The target was the DNA repair protein RadC from Negativicutes. Its site combined a helical stretch, neighbouring loops and strand residues, with several acidic side chains among nonpolar ones.

Target sequence: MKYVQRYDIRLVRDGRIAVDATPIIRTPQDTLPVLEPELSELAYERFIALALSTKNHVIAVLPVSSGSLNASIVHPRELFQRAILANCASLILAHNHPSGDPAPSPEDLALTRKLIDAGLLLDIPVLDHIVLGYGRYVSFKERGLL

Starting antibody Fv: VH: QVQLKESGPGLVAPSQSLSITCTVSGFSLTDYSVNWVRQPPGKGLEWLGMILGDGDTHYNSALKSRLSISKDNSKSQVFLKMNSLHTDDTARYYCARNYGRPLKYWGQGTTLTVSS VL: DIQMTQSPASLSASVGETVTITCRASGNIDVYLAWYQQKQGKSPQLLVYYAKFLKDGVPSRFSGSGSGTQYSLKINSLQPEDFGSYYCQHSRTHPRTFGGGTKLEIK

This is the structural model for those sequences.
């Protein structure tokens, strides 16, 4: 008797985030109720994405990498497999700088460009990238860095 | 369920030292910061300081020389220590936990009276 | 250090009136400002955070606004349960300073 393997793919729900109201993203400030609990006060870098509906509601938080600051850990394949499975219309990228300085590094700029390009190909646009520091944040969109 | 409860000596003489304990439940002290806030009778809130999940501390600048915040992660306890007490340190002392940056979860507070 | 100047220090108003409480920061706090309500004999309770977001269960007659150095809390159509003390706090940097408070009393 011979067999052919049968596979399925799913997002695994690993938790939930308490929110006071469904976040609707119109400005970078609107991301703070979700991003600050996830990224604030970490001693290490964490990279996440917010999956948005066509009406800019946050429908999921997608963890992409944690621990090491290595930008090579954030790969378009890892981000977009999660985004596709979440059935989102668009993405907002976010990560923190444990140093407290939210200024994007050259590596952040290069990574963001790569992810934007991949999003355009997949018709899942990256709308912004938010970097959290100590009591400050930088929006790539606000800074004209997209 | 997130809970915080303060306990302390109630009455202390001037020039002595204070130790107040915040006992927490429903979260890990390695994951969240805890703040100390005090309120003198009939007056406003004064932020005293905080201890982060990694153990880093930040203090009110005016009180920094007299304050020490520490914790025991395994016992779920945060400690506020203050030296050289004055009668002006008479207040209700709260511990509170962030959710992100705002102080979403508060203890009931404990009263400290500094009196001869 | 950033100081928060809250005004007015006290305010008398009737049920059904609309009131506004303000906070001014001595330096830019972007939008890292929270508002707390404290009823007599109780712990403070979070109302508004990041300048404009309401905590779950806070009535929609409360609204926060502002950016940079100037912030406001507005309470439309005051209800009896709204009387008490109100405090702003920034969390942009350390120390995370509170405003001096506003006591809202029934007229």

All structures and outcomes here came from computation, and none from an experiment. Antibody residues carry the prefix H: (heavy) or L: (light) and are numbered sequentially along each chain, while unprefixed residues belong to RadC. Each mutant was made from the best design so far, called the parent.

The first mutant combined L:F53P and L:R92L. In CDR-L2, L:F53 rested on Q29, D30 and P33. In CDR-L3, L:R92 hydrogen-bonded to the G135 backbone and lay against the like-charged R136. The mutant was predicted to be a far weaker binder than the parent and was dropped. It could not be placed reliably on the target, so its contacts offered no explanation. Proline may have cost aromatic packing and distorted the loop, but neither mutation was tested alone.

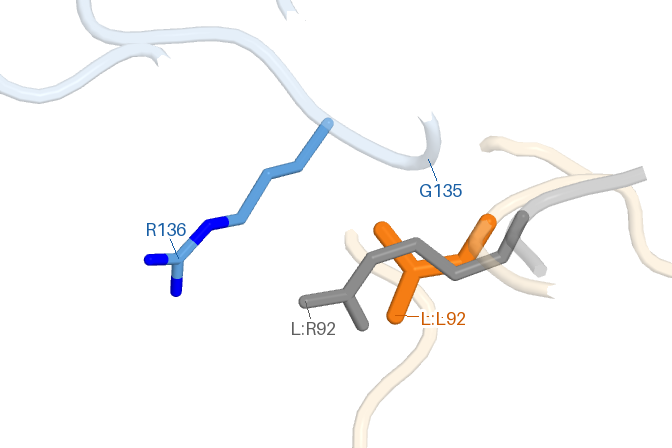
L:R92L is shown beside G135 and R136, with the old side chain gray, the new one orange and target residues blue. Throughout, dashed lines are the polar contacts of just the one model drawn; the text counts only contacts that most of the models share.

L:Y50L changed a CDR-L2 tyrosine that lay across L32, P33 and E36 and made a backbone hydrogen bond with Q29. The mutation was expected to weaken binding, and the parent stayed. Leucine still reached L32 and P33, but neither it nor H:R101 packed against E36. The broad ring probably covered this helix better than a shorter, branched side chain.

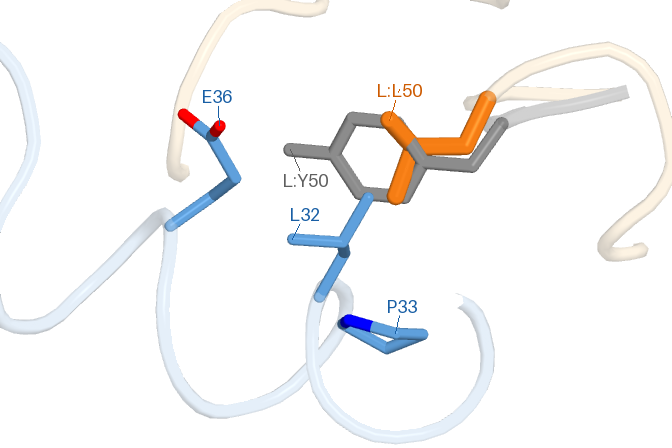
L:Y50L is shown with L32, P33 and E36.

H:R101L replaced a CDR-H3 arginine that leaned on E36 and formed a salt bridge with it. Once the mutation was made, the modelled interaction was greatly strengthened, and this mutant became the parent. Leucine touched E36 and Y134, while L:K55 eased away from D20 and L:R92 stopped packing against G135. A compact nonpolar side chain apparently suited the space beside the Y134 ring. A salt bridge does not always repay the cost of taking its charges out of water.

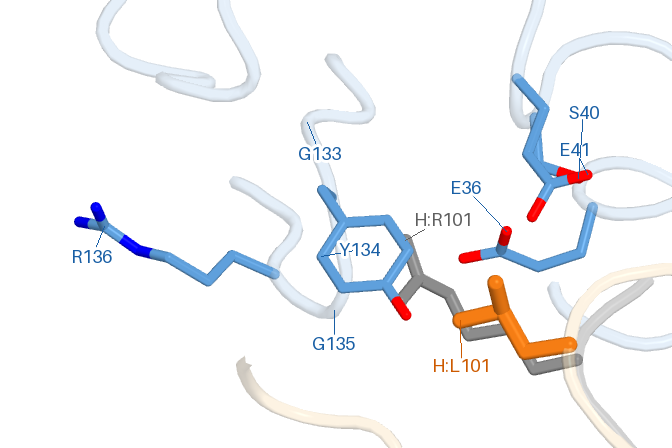
H:R101L is shown among E36, S40, E41 and the segment from G133 to R136.

L:K52Q neutralised a CDR-L2 lysine that ran along Q29 and paired with D30. The model said that this weakened the interface severely, so lysine was retained. Glutamine only grazed Q29, and that residue also lost its hydrogen bond with L:Y50 and its packing with L:F53. The charge pair probably held this part of the loop against the helix.

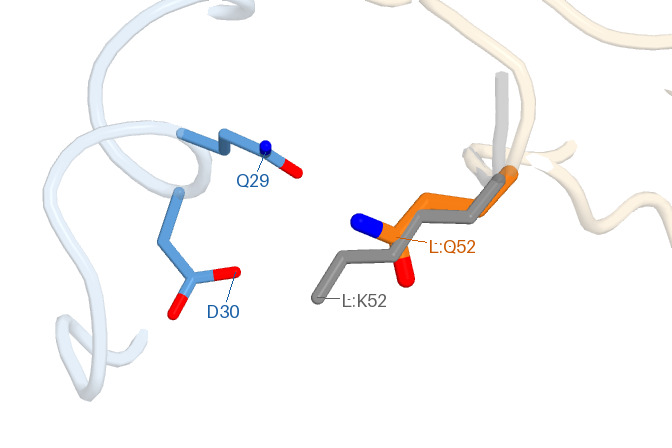
L:K52Q is shown with Q29 and D30.

L:Y32M altered a CDR-L1 tyrosine that hydrogen-bonded to E36 and nestled against E36, G135, R136 and Y137. The mutant's predicted grip was far looser than before, and it was discarded. No dependable bound arrangement emerged. A flexible methionine presumably could not replace a rigid, hydroxyl-bearing ring that spanned separate parts of the site.

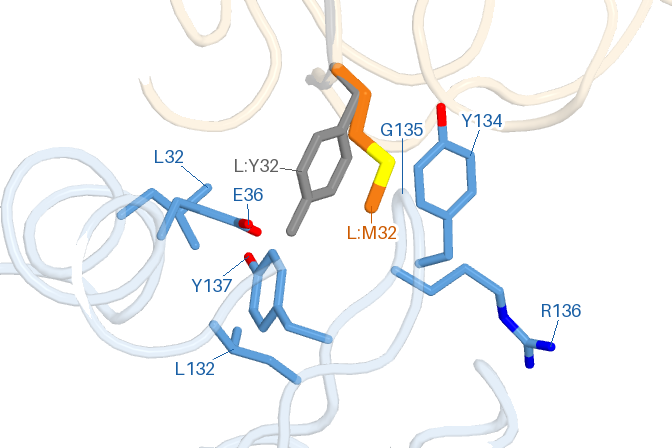
L:Y32M is overlaid on the parent's pose, near L32, E36, G135, R136 and Y137.

L:Y49F removed the hydroxyl from a framework tyrosine that hydrogen-bonded to D20 and contacted both D20 and P33. Predicted binding went down, leaving the parent in place. Phenylalanine kept the packing, H:K104 gained a salt bridge with D20, and L:F53 reached A21. These gains seemingly did not make up for the missing hydrogen bond, a reminder that framework residues can contribute directly to an interface.

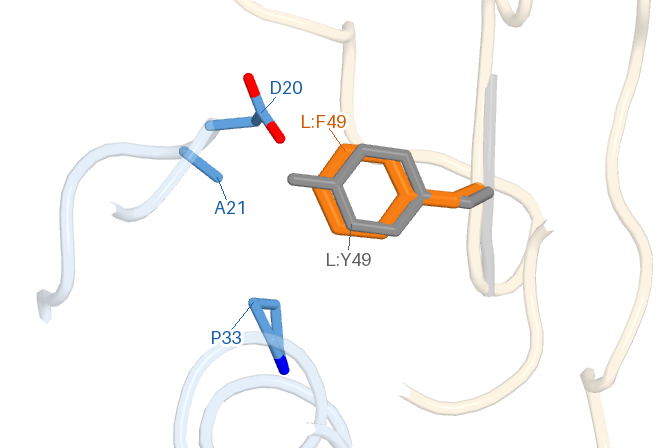
L:Y49F is shown with D20, A21 and P33.

L:H94R exchanged a CDR-L3 histidine that touched Y134 and hydrogen-bonded to it. The mutant was computed to be a stronger binder and became the parent. Arginine stayed against Y134 and added a salt bridge with E41. Its length and positive charge likely let it reach the acid without leaving the ring.

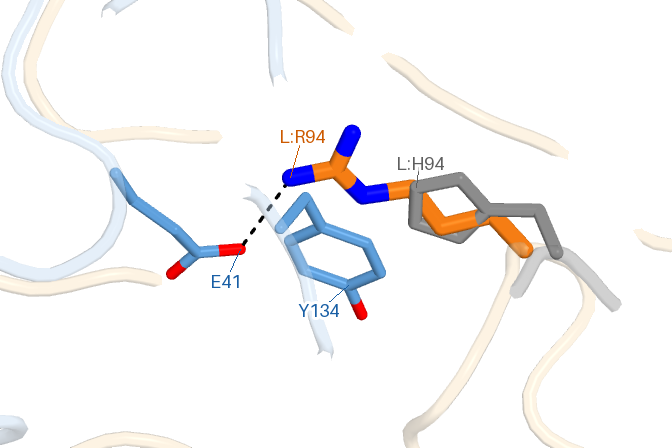
L:H94R is shown with E41 and Y134.

H:Y99D and L:K52N came together. H:Y99, in CDR-H3, hydrogen-bonded to the A18 backbone and sat on P37, while L:K52 engaged Q29 and D30. The pair was expected to weaken binding sharply and was not kept. Aspartate scarcely met P37 and asparagine held no lasting contact, although L:R96 gained a salt bridge with E41. Losing the lysine had already been costly, so any further harm from swapping a ring for an acid near an acidic surface could not be separated out.

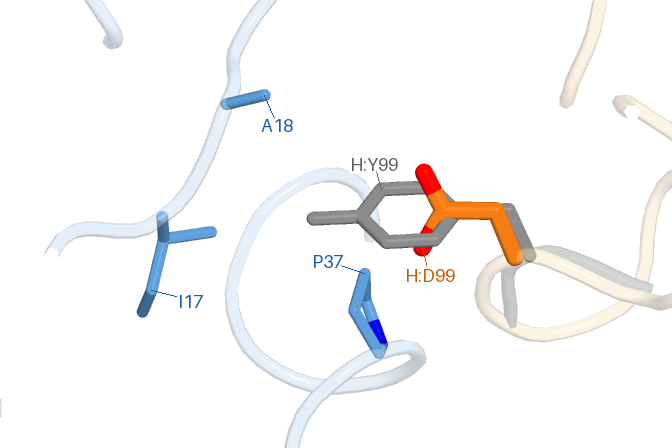
H:Y99D is shown with I17, A18 and P37.

The next mutant carried H:K104R and L:R92H. The CDR-H3 lysine only brushed D20, and L:R92 still lay against the positive R136. With both mutations made, the modelled interaction was strengthened, and both were carried forward. H:R104 formed a salt bridge with D20, while L:H92 packed against R136 and hydrogen-bonded to it and to the G135 backbone. H:Y99 also settled onto A18. Better charge pairing and relief of repulsion were both plausible causes, and neither mutation could take sole credit.

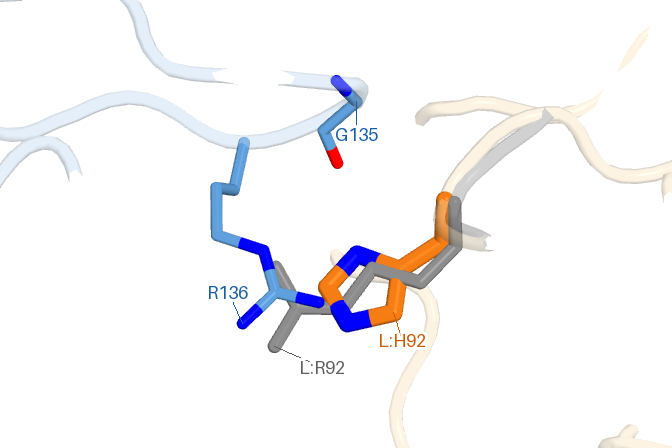
L:R92H is shown with G135 and R136.

H:L52I moved the branch point of a CDR-H2 side chain that rested on E41. According to the model, the interface remained about as strong, and the parent was kept. Isoleucine made only glancing contact with E41, suggesting that this packing contributed little.

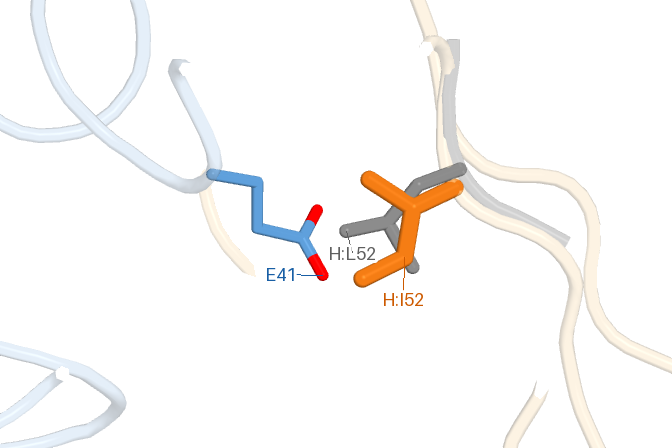
H:L52I is shown beside E41.

L:H92S and L:R94A shortened the histidine that bonded to G135 and R136 and the arginine that linked E41 with Y134. The predicted grip was not appreciably tighter or looser, so the parent stood. Serine kept the hydrogen bond to the G135 backbone, whereas alanine lost the salt bridge and hardly reached Y134. In the heavy chain, H:M50 met Y134, H:L101 met S40, and H:S33 gained a backbone hydrogen bond with E41, although H:L52 and H:L101 left E41. This rearrangement may have offset the losses. Neither long side chain appeared indispensable.

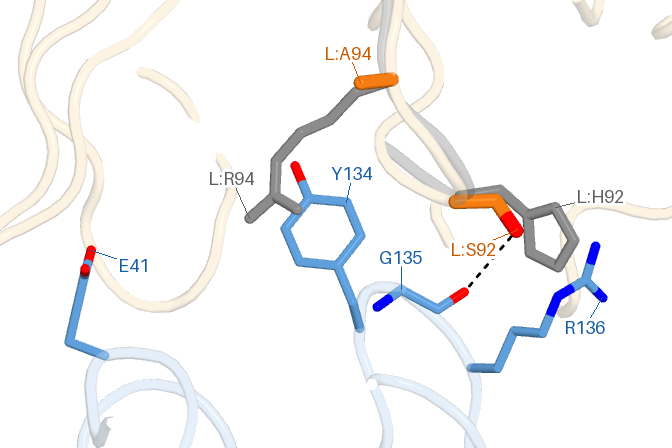
L:H92S and L:R94A are shown with E41, Y134, G135 and R136.

H:S33A took the hydroxyl from a CDR-H1 serine that hydrogen-bonded to E41. Computed binding stayed roughly level, and the mutation was not adopted. Alanine just skimmed E41, and L:Y32 lost contact with the target's L32. The hydrogen bond was probably expendable because E41 had other partners, including L:R94.

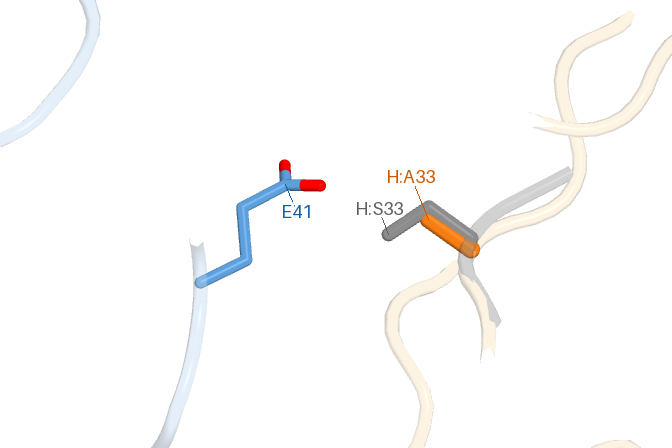
H:S33A is shown beside E41.

L:V31L and L:Y32A changed neighbours in CDR-L1. The valine touched Q29, while the tyrosine hydrogen-bonded to E36 and fitted among L32, E36, G135, R136 and Y137. This mutant was predicted to be a weaker binder and was set aside. Leucine still met Q29, but alanine kept only a faint contact with G135. H:L101 shifted from E41 and Y134 to G135, H:L52 left E41, and L:R96 paired with that acid. Given the earlier methionine result, the missing tyrosine was the likelier cause, though this pair did not isolate it.

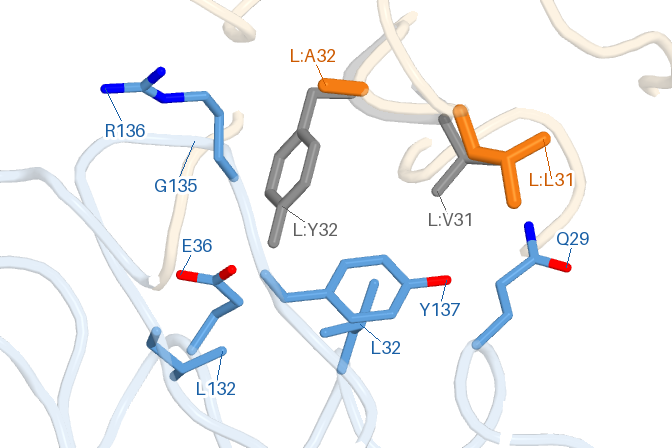
L:V31L and L:Y32A are shown near Q29, L32, E36, G135, R136 and Y137.

H:G100E added a side chain to a CDR-H3 glycine that lay just within reach of E36, P37, S40 and E41. It was expected to weaken binding greatly, so glycine remained. Glutamate pressed against E36 and P37, and L:R94 gained a hydrogen bond to Y134. However, E41 lost its packing with H:L52 and its hydrogen bond with H:N98, and H:Y99 no longer packed against A18. Added bulk and a negative charge between acids probably both disturbed the loop.

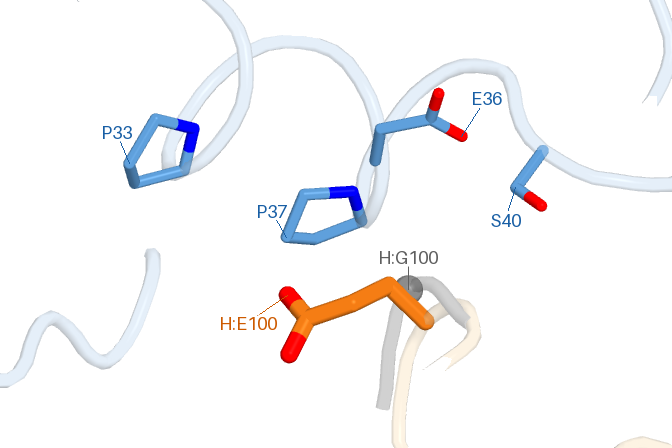
H:G100E is shown with P33, E36, P37 and S40.

L:Y32I was paired with L:K55D. The tyrosine bridged from L32 and E36 to G135, R136 and Y137, while the CDR-L2 lysine lay at the fringe of D20. Once these mutations were made, the modelled interaction was badly undermined, and the parent was retained. Isoleucine contacted only G135, and the new aspartate remained marginal to D20. L:D56 now sat close to the like-charged D20, and packing was lost between L:Y49 and D20 and between H:Y99 and A18. Loss of the ring and crowding of negative charges may both have contributed.

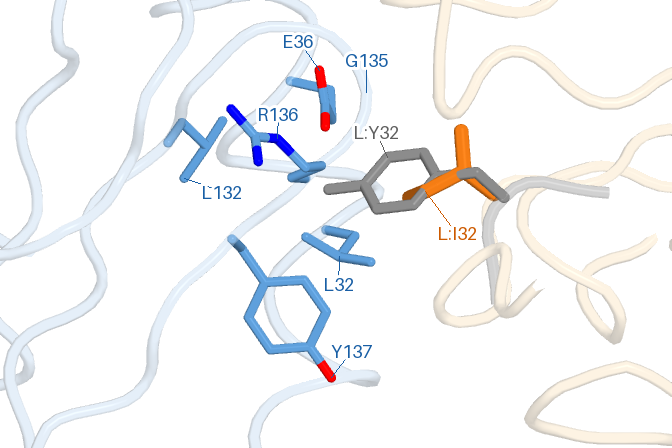
L:Y32I is shown near L32, E36, G135, R136 and Y137.

The best design overall carried H:R101L, H:K104R, L:R92H and L:H94R. It was predicted to bind far better than the starting Fv, and its interface was modelled with confidence.

Final sequence: VH: QVQLKESGPGLVAPSQSLSITCTVSGFSLTDYSVNWVRQPPGKGLEWLGMILGDGDTHYNSALKSRLSISKDNSKSQVFLKMNSLHTDDTARYYCARNYGLPLRYWGQGTTLTVSS VL: DIQMTQSPASLSASVGETVTITCRASGNIDVYLAWYQQKQGKSPQLLVYYAKFLKDGVPSRFSGSGSGTQYSLKINSLQPEDFGSYYCQHSHTRPRTFGGGTKLEIK

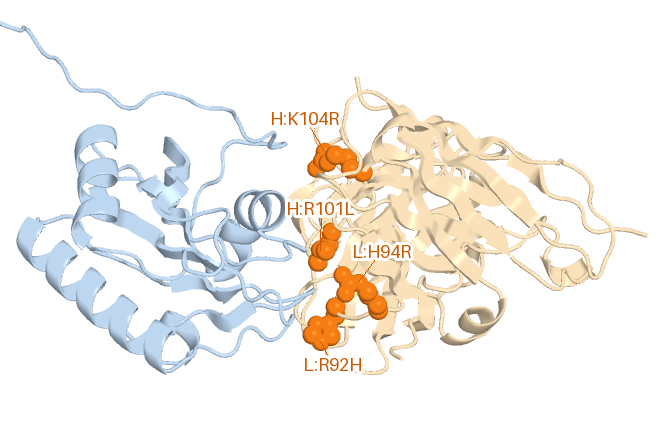
The final complex is shown with RadC pale blue, the Fv pale orange and the side chains that differ from the start as orange spheres.

Taken together, the predictions favoured an aromatic light-chain surface over the target's helix: L:Y32 spanning E36 and the segment around G135, L:Y50 covering L32, P33 and E36, and L:Y49 offering its hydroxyl to D20. L:F53 probably belonged with them, though it was never changed alone. They also favoured a positive L:K52 facing D30, a nonpolar leucine at H:101 beside Y134, and glycine at H:100. Arginine at L:94 helped, as did arginine at H:104 together with histidine at L:92, although L:92 and L:94 jointly tolerated small side chains, and H:33 and H:52 accepted conservative swaps. The predictions argued against trading the interface tyrosines for aliphatic residues, neutralising L:K52, or bringing new acids toward E36 and E41, and probably toward D20.